Target, nicotinate-nucleotide adenylyltransferase from an Acholeplasmataceae bacterium: MIVVFGGTFNPPTKAHKEIAEKIKSLFKPTKIIVLPTGDSYTWKKDFVDFSLRQEMLKLVFKEKIYQVSSLENKENYEGTYQSLLQIKELYQEDVYFLLGADNLLYINKWVDYEKIIKEFKLIVVKRDNILIEKYINNNFPSQKDNFTIVNCNLPLSSSHFRSNPKTEADLLDKKVYEYILKHNLYGVNNDV

Starting nanobody, numbered sequentially along the chain: EVQLQASGGGFVQPGGSLRLSCAASGYGADLLTIGWFRQAPGKEREFVSAISGAGSGYTYYADSVKGRFTISRDNSKNTVYLQMNSLRAEDTATYYCAPDPDSSFGDPRMKDDYWGQGTQVTVSS

Predicted complex (target, then binder):
């Protein structure tokens, strides 16, 4: 089976890698596709370009089980459902989608969310005290067998790093932080 | 499902103040990291501020608003506030509240209503 790990990864954090390693251990997939958002899909003016985020991801996800994909870096990107379909067709394997429990609380705002839940297996990462089991049973009773819950209580916030890059370097792999310094990203070299 | 509604915008002179409200409803709304975002005409939407949920209360600010804006959360009212002081003409925008996309996985293409109607802030002399 293949696991799809989507996100902005702006920048990638230690928590992203630790979650991916836990999924590798628990599910033993043939591949984990790391799927960063494309540049045409950003909602921030100073969002770091896809090519830079991709390079940082490659510094973190080096093992052959990981594949950093450019699939979502398109002008006409149509959402997660279409990405999952394309991956399923390309690899001819069962595709599991990895998401946070907090995403599930707001998933009705996702394009084609009903098709995602109906047609794909979902691995839900429980990072907070969200009663996600009861939520699934109440809101998606017909699809509850499509969900598998994984407990992983790790802070996952690229926003936390970006707000205080000099003091929060420990959120990142050392090589990623060195890359950020070298390319002067996120205002890390500012003295204010 | 969680619902977020921004309100409290208006017309204000430079140097003035406004308080925006993001009313939340639905199970787990108090656990989400909620962000404020803004979009001026002809410009890209940009991050303003965010506050984490689940009792941590950790706050984040864009450099352009640090020291002038304060984000806060009242879980008893399921509401996130953005206190905007020392307002400038460049703060003129439509302000949106939504879950912070960087606080979660999955980053899908959102429906047009992900951002909601927003609330207009106009700063003009």
């Amino acid at each position: 089976m293949i696991v799809v790990f989507g996100g902005t990864f702006n920048p990638p954090t230690k928590a992203h890698k630790e979650i991916a390693e836990k999924i590798k251990s628990l599910f033993k997939p043939t591949k984990i596709i790391v799927l960063p958002t494309g540049d045409s899909y950003t909602w921030k003016k100073d969002f770091v370009d896809f090519s830079l985020r991709q390079e940082m991801l490659k510094l973190v996800f080096k093992e052959k089980i990981y594949q950093v994909s450019s699939l979502e870096n398109k002008e006409n990107y149509e959402g997660t459902y279409q990405s999952l379909l394309q991956i399923k067709e390309l690899y001819q394997e069962d595709v599991y989608f990895l998401l946070g429990a907090d995403n599930l609380l707001y998933i009705n705002k996702w394009v084609d969310y009903e098709k995602i839940i109906k047609e794909f297996k979902l691995i839900v990462v429980k990072r907070d005290n969200i009663l996600i089991e009861k939520y699934i049973n109440n809101n998606f009773p017909s699809q509850k067998d499509n969900f598998t819950i994984v407990n992983c209580n790790l802070p996952l916030s690229s926003s936390h790093f970006r707000s205080n890059p000099k003091t929060e370097a420990d959120l990142l792999d050392k090589k990623v932080y060195e890359y950020i310094l070298k390319h002067n990203l996120y205002g890390v070299n500012n003295d204010v | 499902e969680v619902q977020l509604q921004a309100s409290g915008g208006g017309f204000v002179q430079p140097g003035g103040s406004l308080r925006l409200s993001c009313a939340a409803s639905g199970y787990g709304a108090d656990l989400l990291t909620i962000g404020w975002f803004r979009q001026a005409p002809g410009k890209e939407r940009e991050f303003v501020s965010a506050i984490s949920g689940a009792g941590s209360g950790y706050t984040y600010y864009a450099d352009s608003v640090k020291g002038r804006f304060t984000i806060s959360r009242d879980n008893s009212k399921n509401t996130v506030y953005l206190q905007m002081n020392s307002l400038r003409a460049e703060d003129t925008a439509t302000y949106y509240c939504a879950p912070d996309p960087d606080s979660s996985f999955g980053d899908p293409r959102m429906k047009d209503d992900y951002w909601g109607q927003g609330t207009q802030v106009t700063v003009s002399s």

All structures and binding outcomes described here are computed predictions, not measurements.

## Variant 1: D107P

D107P, in the binder's CDR3 loop, is a predicted improvement on the starting design. The aspartate lies against target G7, T8 and W43, whereas the proline rests on T8 and T37. Because the aspartate has no salt bridge, the gain may come from removing an unpaired charge or from stiffening the loop. This variant becomes the reference, the best design so far, on which further replacements are made.

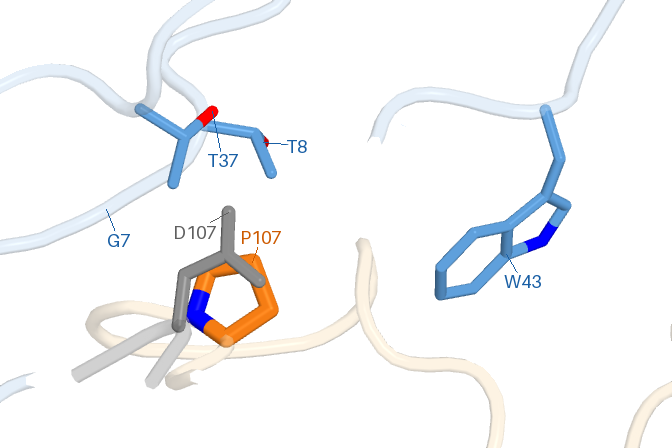
D107P beside target G7, T8, T37 and W43, with the old side chain gray, the new one orange and target residues blue. Dashes in these pictures mark polar contacts in a single prediction; only those that persist from model to model count as bonds in the text.

## Variant 2: K111R

When introduced into CDR3, K111R has no appreciable effect on predicted binding. Arginine keeps the hydrogen bonds to the backbone of target N108 and K109 and the packing along K109, W110 and V111, but loses target Y113. The two long cationic side chains appear interchangeable here, and the reference keeps lysine.

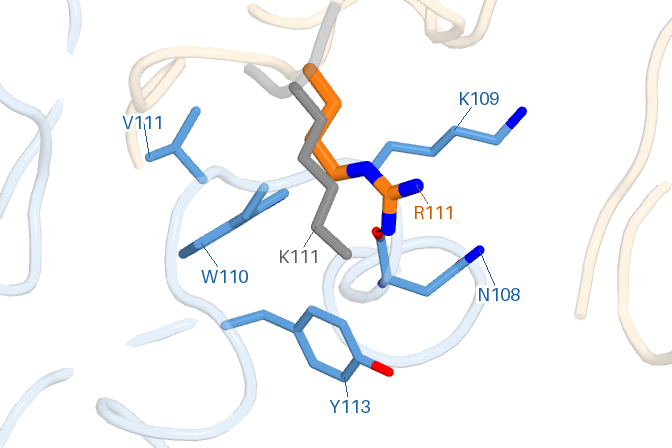
K111R with target N108, K109, W110, V111 and Y113.

## Variant 3: P108G

Judged against the reference, P108G in CDR3 diminishes predicted binding. Proline's contact with target W110 gives way to a backbone hydrogen bond with target Y41. Framework contacts also rearrange, with binder V2 losing target L105 and binder F47 losing target K44. In this sequence, a more flexible loop may alter how the whole binder sits. The replacement is not kept.

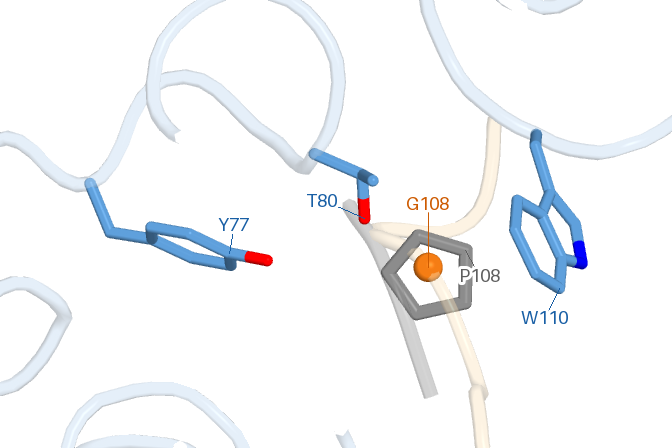
P108G with target Y77, T80 and W110.

## Variant 4: M110L

With M110L in CDR3, interaction with the target is expected to be essentially unaffected. Methionine touches target Y106, K109 and W110, while leucine instead makes a backbone hydrogen bond to target Y41. Either the changes offset each other or the methionine contacts contribute little. M110 stays.

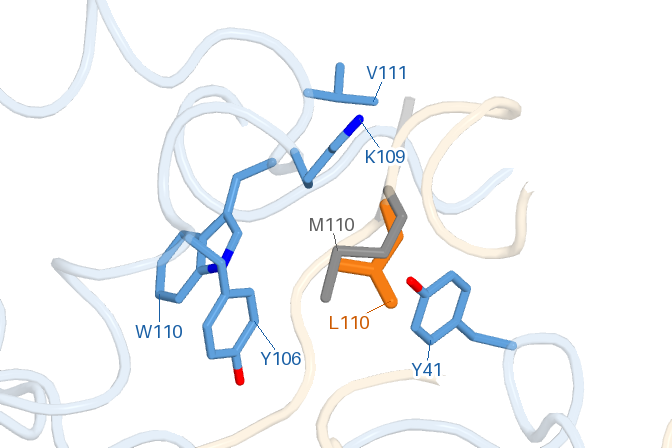
M110L with target Y41, Y106, K109, W110 and V111.

## Variant 5: L31Y, S104D, G106A, R109K

The variant combining L31Y in CDR1 with S104D, G106A and R109K in CDR3 is predicted to bind more tightly than the reference.

Binder S104 only grazes target G7, but D104 forms a salt bridge with target R127 and hydrogen bonds with H16 and the S158 backbone, a setting well suited to a carboxylate. Binder Y31 keeps leucine's contacts with target N129 and I130, adding D128 and a hydrogen bond to the N129 backbone.

Where binder G106 makes only glancing contact, A106 pairs its backbone with target G6 and touches F97. Binder K109 preserves arginine's contacts with target Y77, E78 and V111 and adds a hydrogen bond to the Y77 backbone. The D104 network is a plausible contributor, but no replacement is tested alone. All four enter the reference.

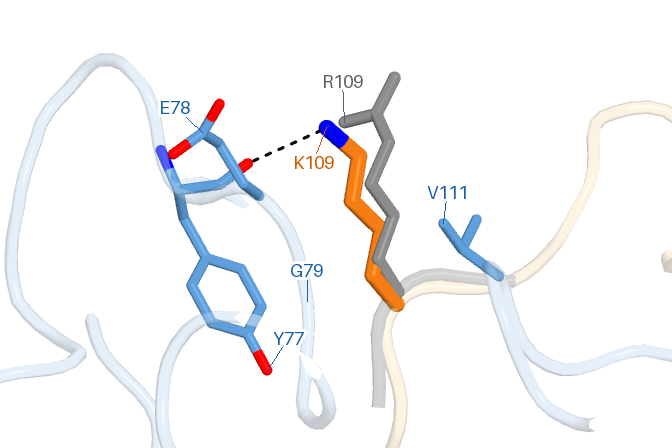
R109K with target Y77, E78, G79 and V111.

## Variant 6: K111Y

Modelled engagement of the target persists about unchanged with K111Y. Tyrosine trades the hydrogen bond to the target N108 backbone for one to the D112 backbone, retaining the main-chain pairing with target K109 and the packing from K109 to V111. These shared contacts seem to matter more than positive charge. The reference stands.

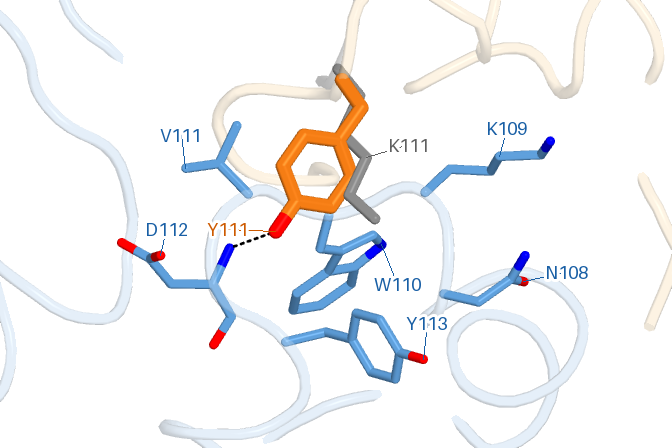
K111Y with target residues N108 through Y113.

## Variant 7: S103N

S103N in CDR3 amounts to a neutral change in predicted binding. Serine merely brushes target T8 and N103, and asparagine is similarly loose against target N103 and Y106. The larger amide finds no firm partner and is not adopted.

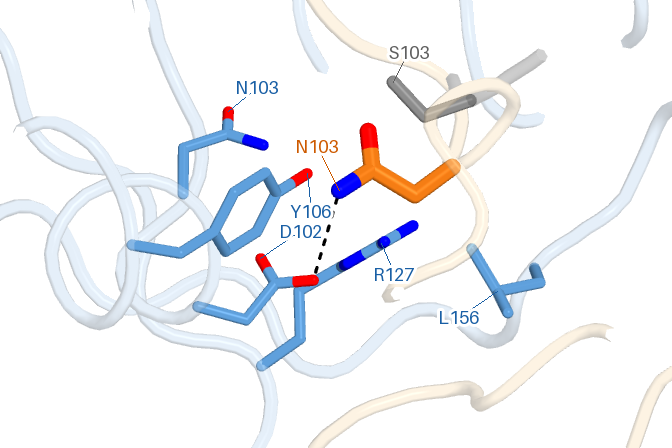
S103N with target D102, N103, Y106, R127 and L156.

## Variant 8: Y58N

Introducing Y58N into CDR2 leaves computed binding about the same. Tyrosine leans on target H160, whereas asparagine makes no lasting contact, which suggests that this aromatic packing is dispensable. The reference retains Y58.

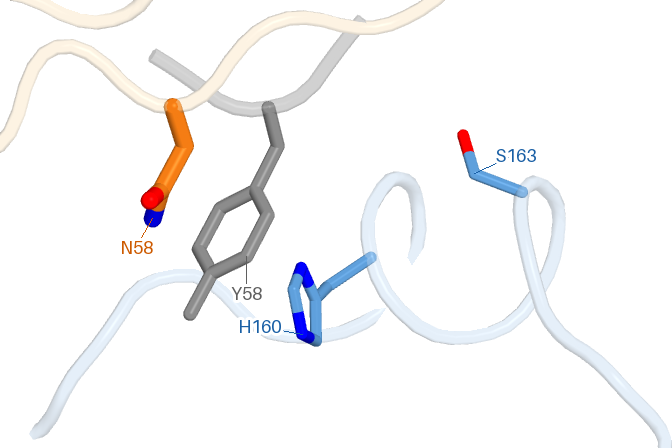
Y58N with target H160 and S163.

## Variant 9: L32Q, Y58T, F105L, A106P

Relative to the reference, L32Q in CDR1, Y58T in CDR2, and F105L and A106P in CDR3 together greatly diminish predicted binding. Binder F105 fills a largely hydrophobic pocket formed by target F5, I19, L98, L99, G100, V125 and R127. Leucine reaches only F5 and L99, although its backbone bonds to target N103.

Proline at binder position 106 has no amide hydrogen to donate, and the backbone bond to target G6 disappears. Binder Q32 exchanges packing against target D102 for a hydrogen bond to its backbone, and T58 scarcely reaches target H160. An underfilled pocket and the lost backbone pairing are likely causes, but their effects cannot be separated. None of the replacements is kept.

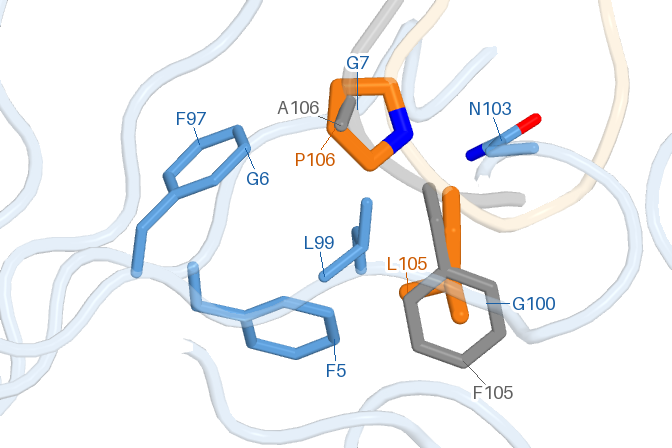
F105L and A106P with target F5, G6, G7, F97, L99, G100 and N103.

## Variant 10: P108I

Under P108I, the predicted interaction is largely unaffected. Isoleucine maintains proline's contact with target W110 and also reaches T80. The site apparently accepts a branched side chain without rewarding it, so the reference is unchanged.

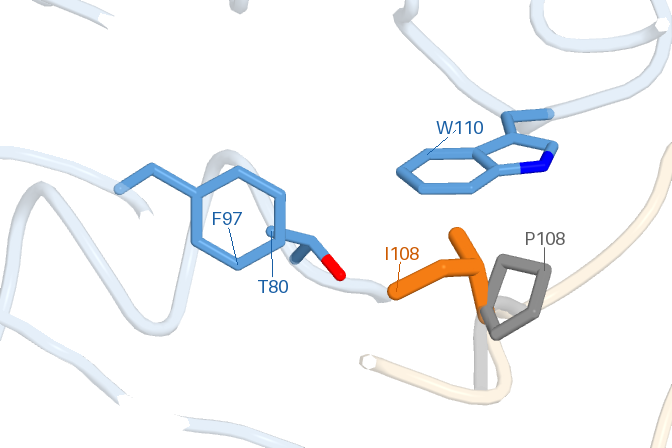
P108I with target T80, F97 and W110.

## Variant 11: M110I

The M110I variant is expected to bind about as well as the reference. Methionine now only skims target K109 and V111, and isoleucine adds just a light touch on Y41. As with leucine, the result suggests that this side chain carries little of the interface. Methionine remains.

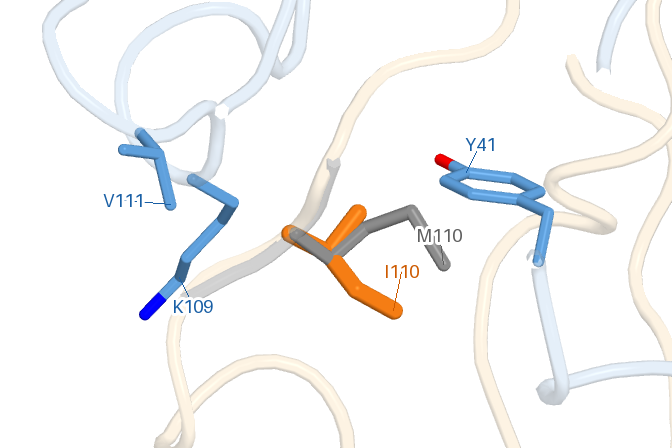
M110I with target Y41, K109 and V111.

## Variant 12: S56N

Predicted engagement holds steady with S56N in CDR2. Neither serine nor asparagine contacts the target consistently, which probably explains the indifference. The replacement is not carried forward.

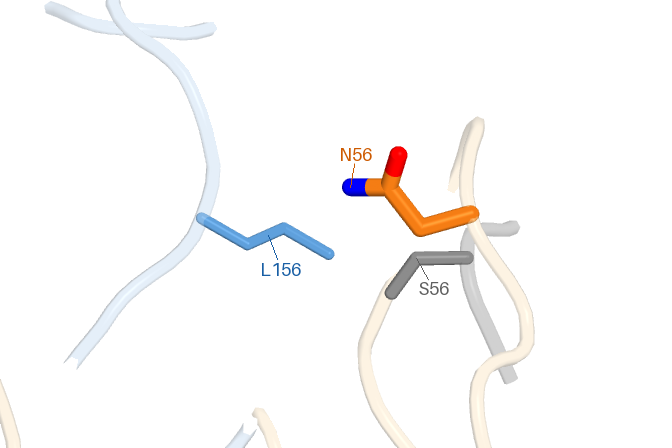
S56N with target L156.

## Variant 13: S56G, Y58T, D100F, D102N

S56G and Y58T in CDR2, combined with D100F and D102N in CDR3, are a predicted setback. Binder D102 hydrogen-bonds to target T8 and forms a salt bridge with R162, and the neutral asparagine loses both. Binder F100 gains packing against target K44 where aspartate only grazes Y106, while binder F47 loses its contacts with target W43 and K44.

Binder T58 gives up target H160, and position 56 still has no stable partner. The lost charge pair is a reasonable explanation, although the disturbed framework contacts may also count. The reference stays as it is.

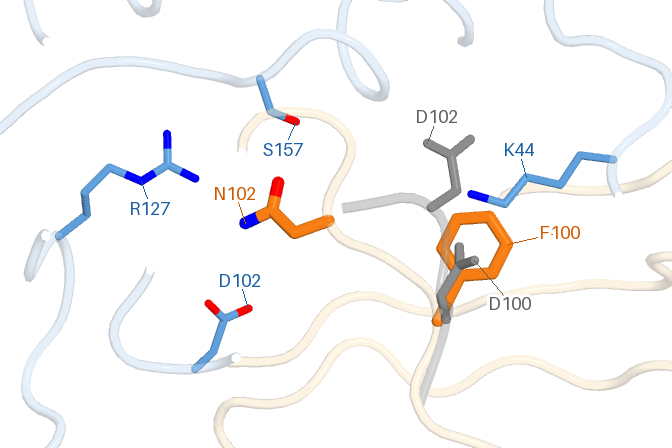
D102N and D100F with target K44, D102, R127 and S157, the old binder superimposed on the new pose.

## Variant 14: T59V

Placed in CDR2, T59V makes no clear difference to predicted binding. Threonine and the similarly shaped valine both have only marginal contact with target S163, so the hydroxyl seems unimportant to the interface. T59 is retained.

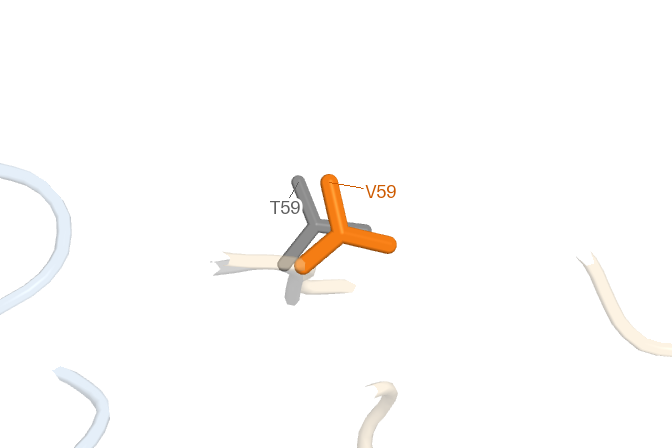
T59V, with no target residue near enough to be drawn.

## Variant 15: F105V, P108Y, K111W, D113Y

Compared with the reference, the CDR3 replacements F105V, P108Y, K111W and D113Y confer far weaker predicted binding. The binder shifts on the target. Its V105 still touches target F5, I19 and L99 but loses L98, G100, V125 and R127. Binder W111 leaves the target segment from N108 to V111, including its backbone hydrogen bonds, for Y41.

Binder Y113 lies against target Y106 and K109 but cannot reproduce aspartate's salt bridge to K109, while binder Y108 keeps the contact with target W110. A smaller residue at 105 again accompanies a large loss, although the other disruptions could be as important. The variant is set aside.

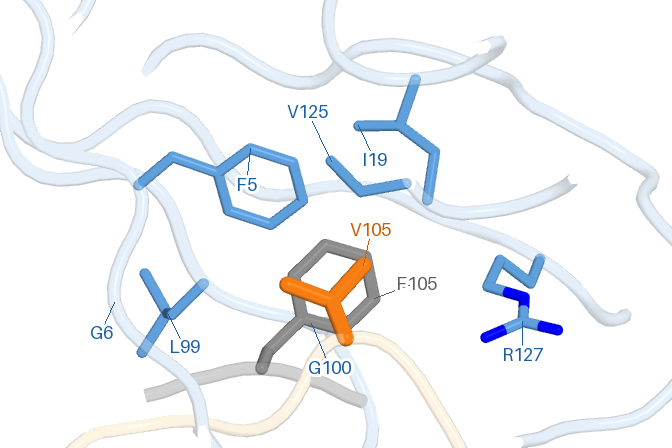
F105V with target F5, G6, I19, L99, G100, V125 and R127.

## Variant 16: P108G

With P108G made in the current reference, interaction with the target is predicted to be favoured. Glycine gives up proline's firm contact with target W110 and only brushes Y41, Y77, T80 and W110, but binder S103 gains a backbone-to-backbone hydrogen bond with target T8.

The same replacement is unfavourable in variant 3, which lacks L31Y, S104D, G106A and R109K. One interpretation is that flexibility helps once the loop is better anchored, allowing it to settle against the target. P108G is kept.

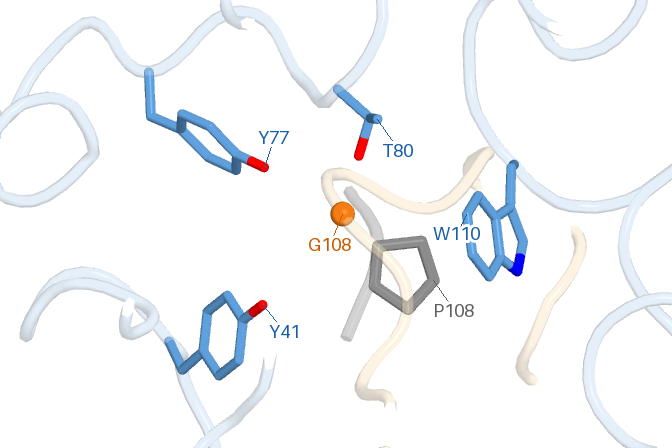
P108G with target Y41, Y77, T80 and W110.

## The resulting design

Variant 16 is the best design overall, with a confidently modelled interface and far better predicted binding than the start. It carries L31Y, S104D, G106A, D107P, P108G and R109K.

Final sequence: EVQLQASGGGFVQPGGSLRLSCAASGYGADYLTIGWFRQAPGKEREFVSAISGAGSGYTYYADSVKGRFTISRDNSKNTVYLQMNSLRAEDTATYYCAPDPDSDFAPGKMKDDYWGQGTQVTVSS

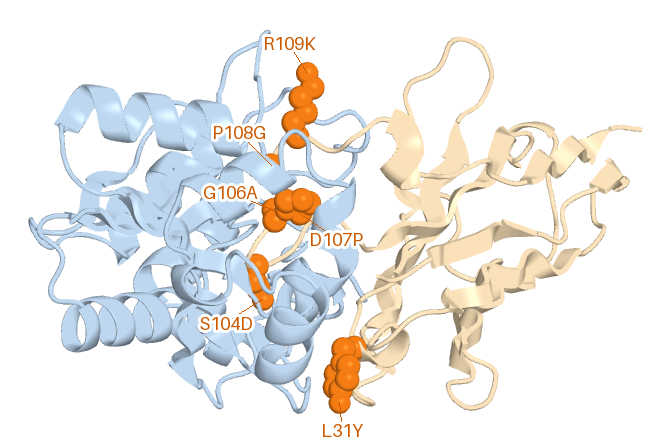
The whole final complex, with the target pale blue, the binder pale orange and side chains that differ from the start as orange spheres.

## What the target wants from a binder

The predictions favour an interface carried mainly by CDR3. A large aromatic residue at binder position 105 fills the pocket around target F5, L99 and V125, and aspartates at 102, 104 and 113 pair with target R162, R127 and K109, respectively. Binder Y31 beside target N129, a small alanine at 106, and lysine at 109 against target Y77 and E78 complete the favoured set. These preferences are inferred from contacts and combined replacements.

Single replacements support proline at binder position 107 and, only with the variant 5 replacements present, glycine at 108. Position 111 accepts lysine, arginine or tyrosine, all of which preserve backbone pairing with target K109. The single changes tried at 56, 58, 59, 103 and 110 make little difference.

The predictions disfavour combinations that shrink binder F105, put proline at 106, remove the charge at 102 or 113, or pull residue 111 away from its backbone partner.